Redesigning a minibinder against a DUF4148 domain-containing protein

The target is a DUF4148 domain-containing protein: MKTSLIAAAALALVTSAAMAQTPAAPAAPVTAQSTVQRDVNQQQRIENGLQSGKITTREAGLLERDEAKVDKLQAKDLKDGKLSAGERRELRAAQNQASRDIKTAENNGVNGNPLSASSQRMQADVQRNVNQEKRIENGLQTGALTKREAGRLEAGQAHVDRTEARAAADGHVSAGEQKHVQRAENQQSARIHRAKTHGTTAG

The starting binder is: MSVEYSPSEAREYIKQAEDIYDIFRRHGIEGDAVDGLRASIERLKSEDLSKPIRIPADEAIEAYRLQNVAEALMDKPP

Backbone model:
Amino acid sequence: MKTSLIAAAALALVTSAAMAQTPAAPAAPVTAQSTVQRDVNQQQRIENGLQSGKITTREAGLLERDEAKVDKLQAKDLKDGKLSAGERRELRAAQNQASRDIKTAENNGVNGNPLSASSQRMQADVQRNVNQEKRIENGLQTGALTKREAGRLEAGQAHVDRTEARAAADGHVSAGEQKHVQRAENQQSARIHRAKTHGTTAG
Amino acid sequence: MSVEYSPSEAREYIKQAEDIYDIFRRHGIEGDAVDGLRASIERLKSEDLSKPIRIPADEAIEAYRLQNVAEALMDKPP
């Protein structure tokens, strides 16, 4: 009997409303935090697609290649702790492309089996991506992480995403591949924790 | 179905499962899933860890799911 006791943090779903006839509010600035929040949202969409079957395990692997490119770009662009206007534009463009690819996978009529072992392994892996990006976003929001530190942590996210993409490349995530992915996730989780606590576990 | 874990893989698995369980305990999280994790840890620790062991695939998948729940709590105070 499955009993799921998840203490869900209330995540406000922001639905975009097109407001014809009114002046559009200025677009929110692209910041380090907002690009990480967008990573959170995109990883959540991939996980939701796996859970519903709208995104196959193989498609999730392809989408994680897109996410790895975004994360790598974030790492490069936040290297000095700043985002120039050009860097903000390039991050927005990369995240927009990843969003379009997710939408295509969700809507192309190719369905996976969310109960298969491969799908459940990939669901767990992608949910871990969501958690790690949320931890990085929270660190930026609270000041526990500098922008430079977040950039370095996004390099780690790129590695995890690529590892997941390789694991799912043929549409199957074997137990051995899962062990490898989860080791990468454990290492990244520890890096995030150390950065957010500056090497201490008690405050 | 069960999957073979080498001695080093099994020690890693058990360590991670114990870390998950400790997070749940610190936050006062109880329930059947947490009890099942504890029972899994106890059973695996009774194995001869100098040799490869076998872990049911569905048990490992559940542990990965619980890892995600624990990780959402990891940076929060209890």

All structures and outcomes here are computed predictions, and none has been checked by experiment.

Round 1. The starting design is the first baseline, and it receives Val3Phe + Ile61Glu. Val3, in the binder's first strand, rests on target Ala175, while Ile61, in helix 3, lies against target Ala117 and Gln120. The variant ranks worse and is dropped. It has no reliable docking position, so its contacts are unknown. The larger ring may fit poorly, or a charge may be unwelcome where a hydrophobic side chain sat.

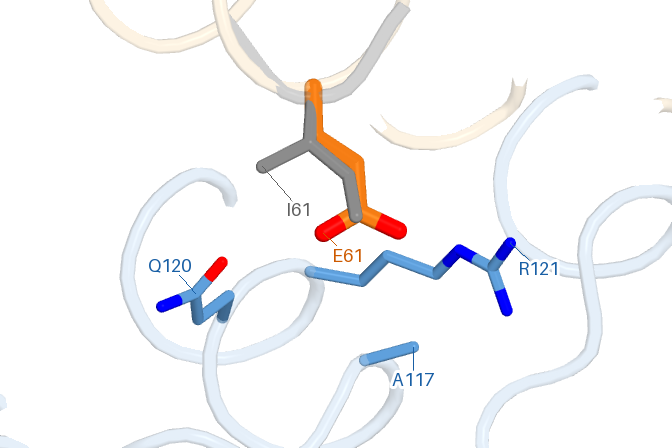
Ile61Glu is overlaid on the earlier pose, with the old side chain gray, the new one orange, and target Ala117, Gln120 and Arg121 blue. The close-ups each come from a single predicted structure, whose polar contacts are dashed; the text follows the consensus of the predictions, so the two can differ.

Round 2. Glu12Ala + Gln16Met alters helix 1, where Glu12 forms a salt bridge with target Arg183 and Gln16 grazes target Arg128 and Asn186. The result is a predicted loss, and the baseline stands. The bound arrangement is uncertain, but alanine cannot form a salt bridge, which is one plausible cost.

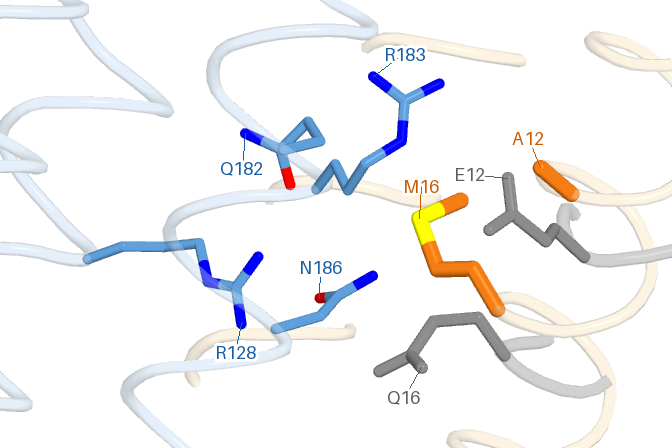
Gln16Met and Glu12Ala are shown with target Arg128, Gln182, Arg183 and Asn186.

Round 3. In helix 3, Val69Asn + Met74Ile replaces a valine touching target Ile6 and a methionine touching target His193. This design is superior by the score and becomes the baseline. Asn69 has no lasting partner, but Ile74 lies against target Arg135 as well as His193. Binder Ile61 gains contact with target Arg121, and binder Glu71 with target Asn131 and Gln132. The branched, less flexible isoleucine may seat the helix more snugly, although either substitution could be responsible.

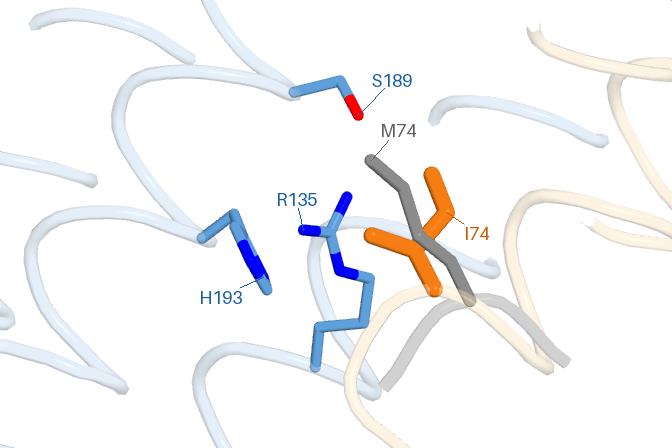
Met74Ile appears beside target Arg135, Ser189 and His193.

Round 4. Next comes Tyr5Phe + Asn68Gln. Tyr5, in the first strand, leans on target Lys179. Asn68, in helix 3, fits against target Gln127 and Arg128 and hydrogen-bonds to Asn131 and the backbone of Ala124 and Arg128. By the model, the variant is far less likely to bind, and it is discarded. No dependable complex emerges. Hydrogen bonds to a backbone demand precise reach, so glutamine's extra methylene is a reasonable suspect, though it is not tested alone.

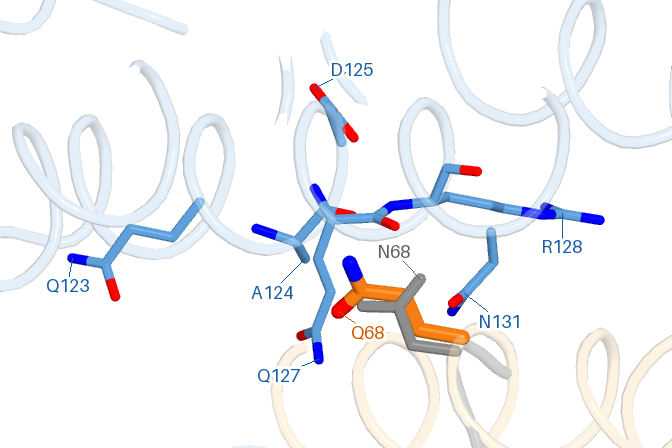
Asn68Gln is overlaid on the earlier pose near target Ala124, Gln127, Arg128 and Asn131.

Round 5. Tyr64Asn + Asp75Ser changes helix 3 and the loop after it. Tyr64 lies against target Gln178 and Gln182, while Asp75 forms salt bridges with target Arg135 and Lys196 and a hydrogen bond with His193. The pair is computed to be highly unfavorable and is not kept. The binder cannot be placed with confidence. Losing a broad aromatic surface, a negative charge between basic residues, or both could account for this.

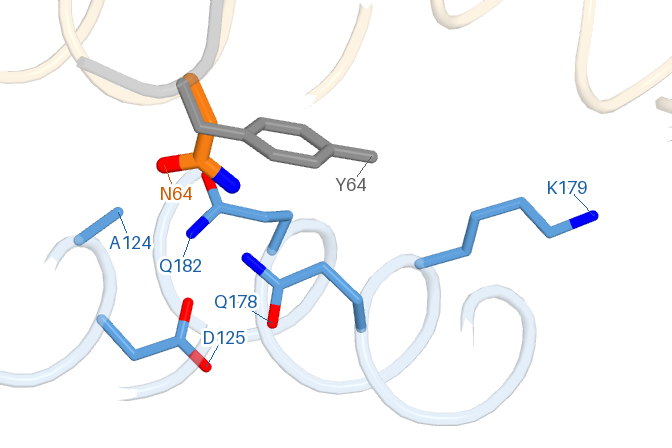
Tyr64Asn is overlaid on the earlier pose near target Ala124, Gln178, Lys179 and Gln182.

Round 6. Ala57Glu + Ala60Glu puts acidic side chains on helix 3, where Ala57 only brushes target Arg121 and Ala60 has no consistent partner. The design ranks better, and both substitutions carry forward. Each glutamate forms a salt bridge with Arg121, the binder shifts, and its Ile61 loses contact with that arginine. The likely benefit is that glutamate offers this basic residue both reach and an opposite charge, which alanine lacks.

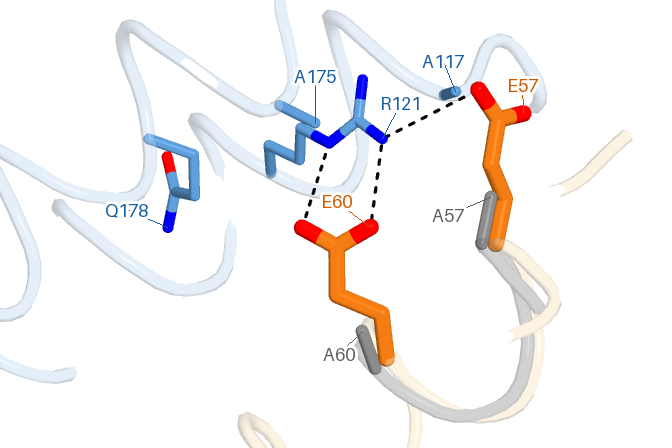
Ala57Glu and Ala60Glu are drawn with target Ala117, Arg121, Ala175 and Gln178.

Round 7. Ile20Ala + Arg26Trp falls in helix 1, where Ile20 rests on target Asn186 and Arg26 just reaches target His193. The variant is inferior by the score, leaving the baseline unchanged. Neither new residue holds a target contact. Shortening Ile20 probably gives up useful packing, and the tryptophan supplies none in return.

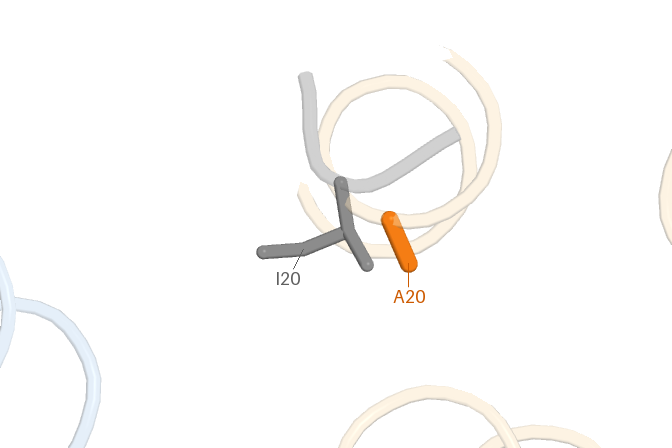
Ile20Ala is shown with the old binder overlaid on the new pose and no target residue near enough to draw.

Round 8. The single substitution Ala72Met lengthens a helix 3 residue that skims target Asn131. It brings a predicted gain and joins the baseline. Met72 now packs against Asn131. Elsewhere, binder Glu12 gains contact with target Lys179, while binder Glu9 loses its salt bridge to that lysine. Here the credit belongs to one substitution, probably because the flexible methionine covers surface that alanine is too short to use.

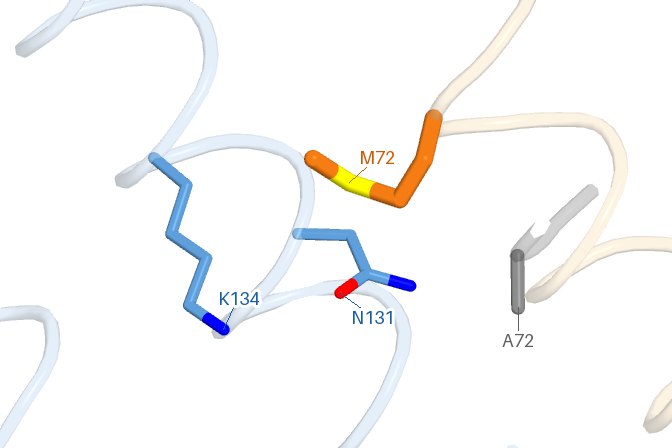
Ala72Met is shown near target Asn131 and Lys134, with the old binder overlaid on the new pose.

Round 9. Arg65Gln + Lys76Leu replaces a helix 3 arginine that hydrogen-bonds to target Gln120 and a loop lysine with no regular target contact. The model finds this design less likely to bind, so it is set aside. Gln65 makes only glancing contact with Gln120, and Leu76 stays unengaged. Arginine's length or charge may matter, though the loop substitution could also contribute.

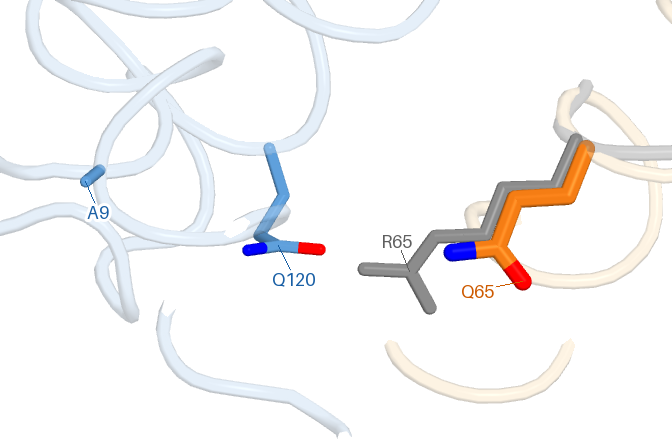
Arg65Gln appears with target Ala9 and Gln120.

Round 10. Tyr5Phe + Arg65Gln combines two earlier substitutions. In the current baseline, Tyr5 rests on target Ala175 and Arg65 bonds to target Gln120. The combination ranks worse and is dropped. Phe5 lies against target Lys179, as does binder Glu9, and binder Glu71 loses its packing against target Arg135. This time Gln65 keeps the hydrogen bond to Gln120, so that bond alone cannot explain both this result and the previous one.

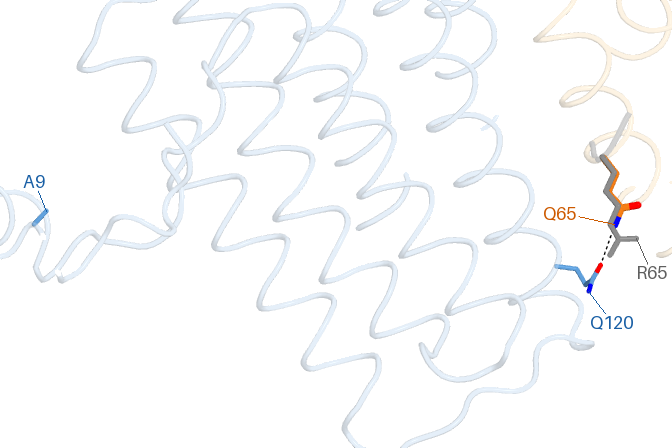
Arg65Gln is drawn beside target Ala9 and Gln120.

Round 11. Gln16Met + Ile61Glu replaces a glutamine that now hydrogen-bonds to target Lys179 and Gln182 and the isoleucine against target Ala117 and Gln120. A large predicted loss follows, and the baseline holds. Met16 touches target Asn186. Glu61 forms a salt bridge with target Arg121, but binder Glu60 loses its own, and binder Arg65 lets go of Gln120. Contacts around Lys179 also rearrange. The new salt bridge seems merely to replace an existing one, while packing and hydrogen bonds are given up.

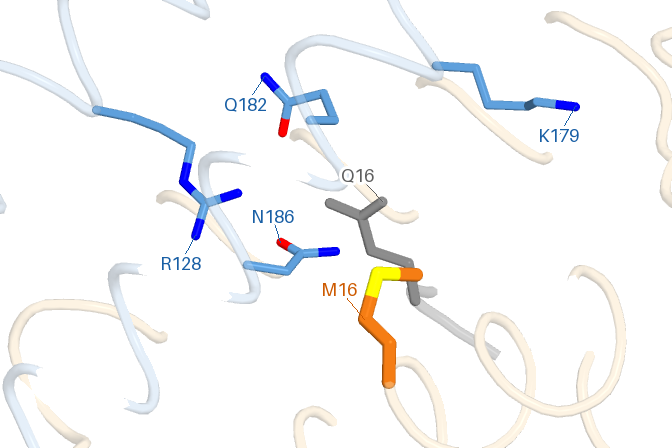
Gln16Met is shown among target Arg128, Lys179, Gln182 and Asn186.

Round 12. In Arg65Gln + Glu71Tyr, the partner of target Gln120 changes along with another helix 3 residue. Glu71 forms salt bridges with target Arg128 and Arg135, hydrogen-bonds to Gln132 and Ser189, and touches Asn131. The variant is far inferior by the score and is rejected. Its placement is too uncertain to read contacts from, but a bulky, neutral ring seems poorly suited to a polar site between arginines.

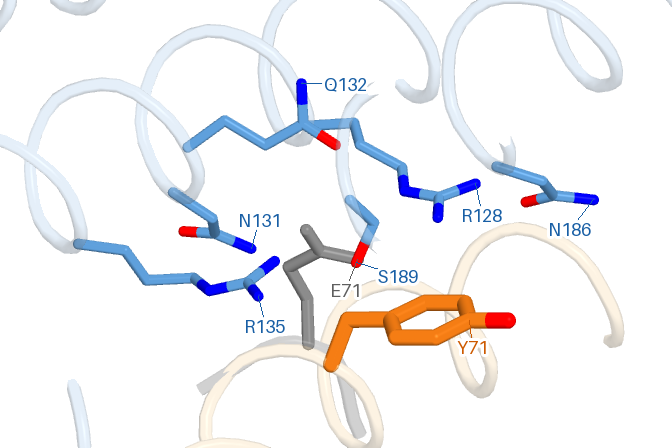
Glu71Tyr is shown with target Arg128, Asn131, Gln132, Arg135 and Ser189.

Round 13. Glu57Asp + Met72Ala shortens both an acid paired with target Arg121 and the methionine against target Asn131. This design ranks far worse and is not kept. Asp57 preserves the salt bridge, Ala72 hardly reaches Asn131, and binder Arg65 loses its bond to target Gln120. Undoing round 8 probably explains part of the decline, and the shorter acid may add to it by constraining how the helix sits.

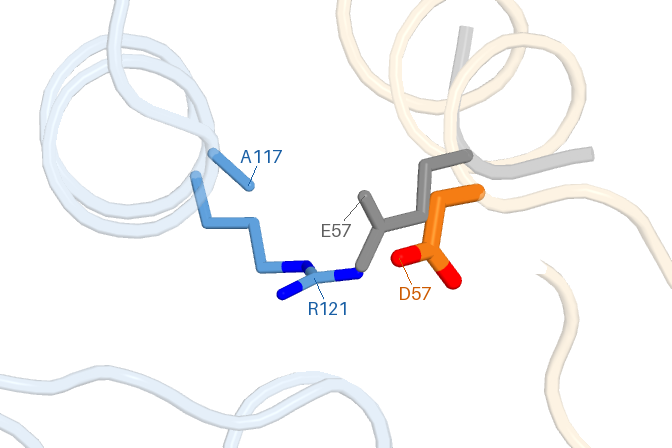
Glu57Asp appears beside target Ala117 and Arg121.

Round 14. Asp32Val + Asp58Tyr replaces aspartates in helices 2 and 3, neither of which consistently touches the target. The ranking is essentially unchanged, and the baseline is retained. The new residues also stay out of contact, although binder Glu9 settles against target Lys179. Added hydrophobic surface appears to do little when it meets nothing.

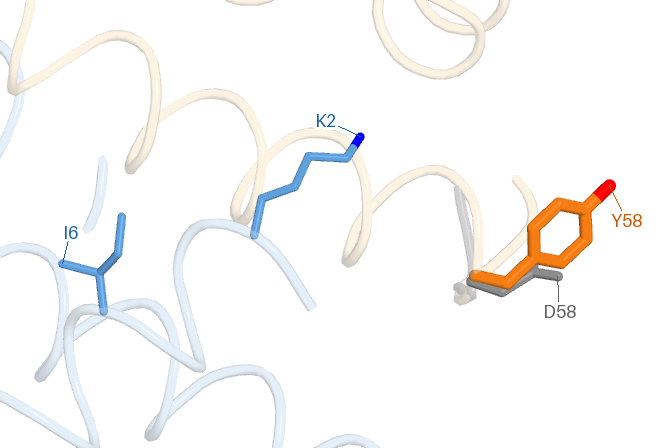
Asp58Tyr is drawn with target Lys2 and Ile6.

Round 15. Tyr64Trp + Ile74Val enlarges the ring against target Gln178 and Gln182 and trims the side chain against target Arg135 and His193. The change is computed to be strongly unfavorable and is discarded. No trustworthy bound structure results. Tryptophan may crowd its site or valine may leave a gap, suggesting that size matters even within a chemical class.

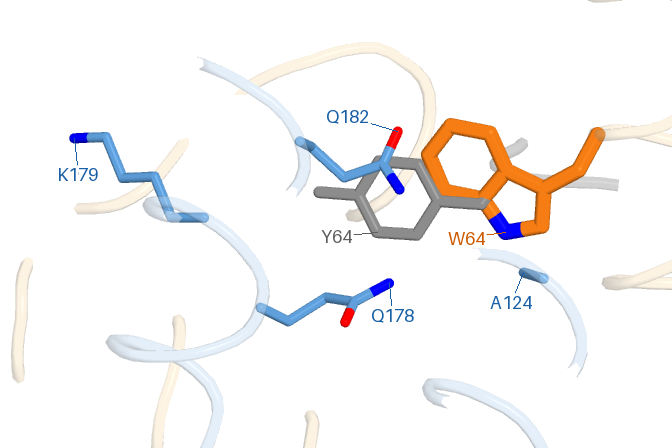
Tyr64Trp is shown near target Ala124, Gln178, Lys179 and Gln182.

Round 16. Glu71Gln turns the acid bridging target Arg128 and Arg135 into an amide of similar size. The variant is less likely to bind, by the model, so glutamate stays. Gln71 lies against Arg128 and hydrogen-bonds to target Asn131 and Gln132, but the salt bridges and the bond to target Ser189 are gone. Because shape changes so little, this is good evidence that the negative charge matters.

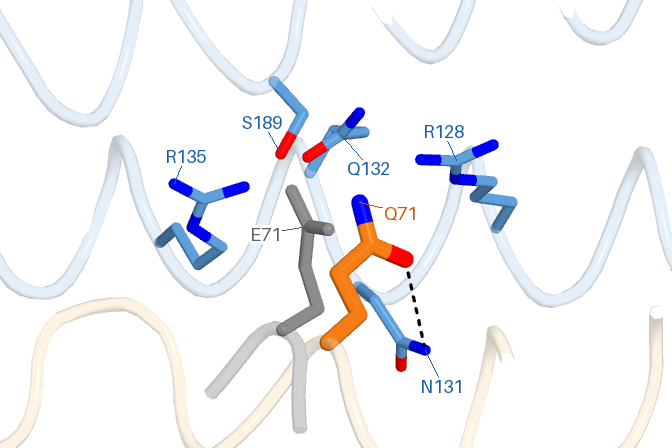
Glu71Gln appears among target Arg128, Asn131, Gln132, Arg135 and Ser189.

Round 17. Gly36Trp + Arg65Ser changes a helix 2 glycine with no stable target contact and the arginine bonded to target Gln120. The predicted loss is large, and neither substitution is kept. Trp36 and Ser65 both lack a lasting target partner, and binder Glu9 replaces Glu12 against target Lys179. Serine is probably too short to reach Gln120, and tryptophan might disturb the binder's own fold, but the contacts do not explain the size of the loss.

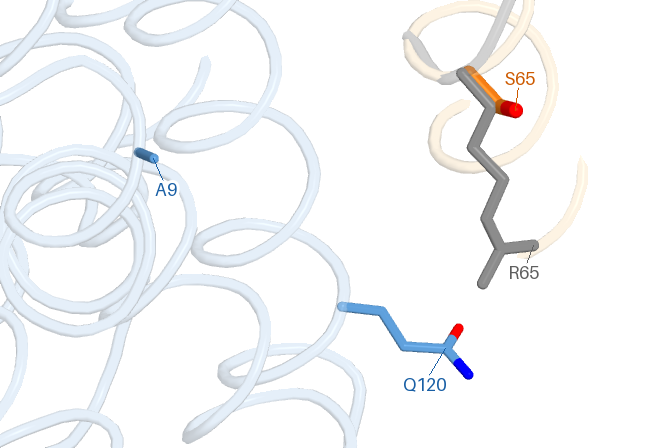
Arg65Ser is drawn with target Ala9 and Gln120.

Round 18. Glu57Asp + Ile74Met shortens an acid paired with target Arg121 and restores methionine where isoleucine meets target Arg135 and His193. The design ranks far worse than the baseline and is dropped. Asp57 keeps its salt bridge, while Met74 touches His193 and forms a backbone hydrogen bond with it but misses Arg135. The binder shifts, separating its Glu12, Gln16 and Glu71 from some of their contacts with target Lys179, Gln182 and Asn131, respectively. Changes at opposite ends of helix 3 may together unsettle the wider interface.

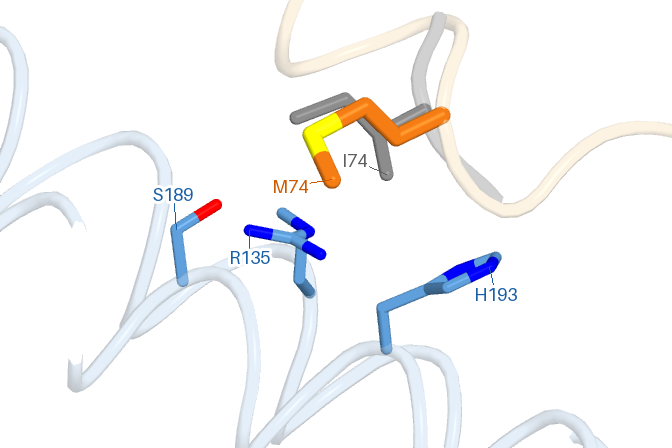
Ile74Met is shown beside target Arg135, Ser189 and His193.

The best design overall is the baseline from round 8, which carries Ala57Glu + Ala60Glu + Val69Asn + Ala72Met + Met74Ile. It ranks far better than the start, and its interface is predicted with confidence.

Its sequence is: MSVEYSPSEAREYIKQAEDIYDIFRRHGIEGDAVDGLRASIERLKSEDLSKPIRIPEDEEIEAYRLQNNAEMLIDKPP

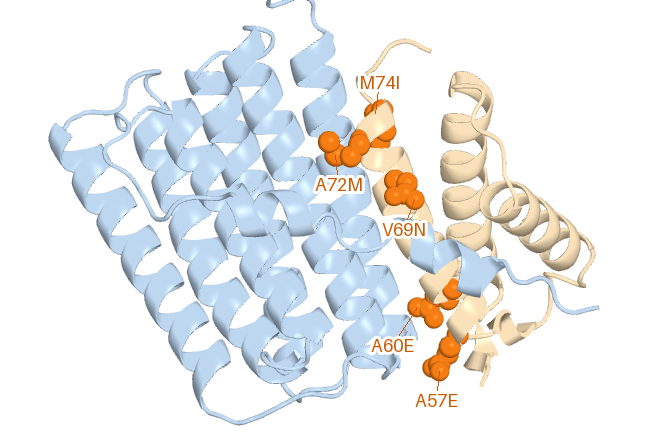
The final complex is shown with the target pale blue, the binder pale orange, and the side chains that differ from the start as orange spheres.

Against this target, the predictions favor a binder whose helix 3 and neighboring segments present acids to basic residues. Binder Glu57 and Glu60 meet target Arg121, Glu71 meets target Arg128 and Arg135, Asp75 meets target Arg135 and Lys196, and Glu12 meets target Arg183. The evidence for charge is clearest at Glu71.

Among these charges, the predictions favor well-sized packing groups: methionine at binder position 72 against target Asn131, isoleucine at 74 against target Arg135 and His193, isoleucine at 61 against target Ala117 and Gln120, and tyrosine at 64 against target Gln178 and Gln182. They also favor keeping the binder's hydrogen-bonding Gln16, Arg65 and Asn68. Of these packing and hydrogen-bonding residues, only Met72 is tested alone, so the other preferences are less certain.

By the model, a designer should avoid neutralizing the interface acids, shortening Glu57, putting a charge at position 61, or resizing side chains that already fit. Hydrophobic groups that never reach the target bring no predicted benefit.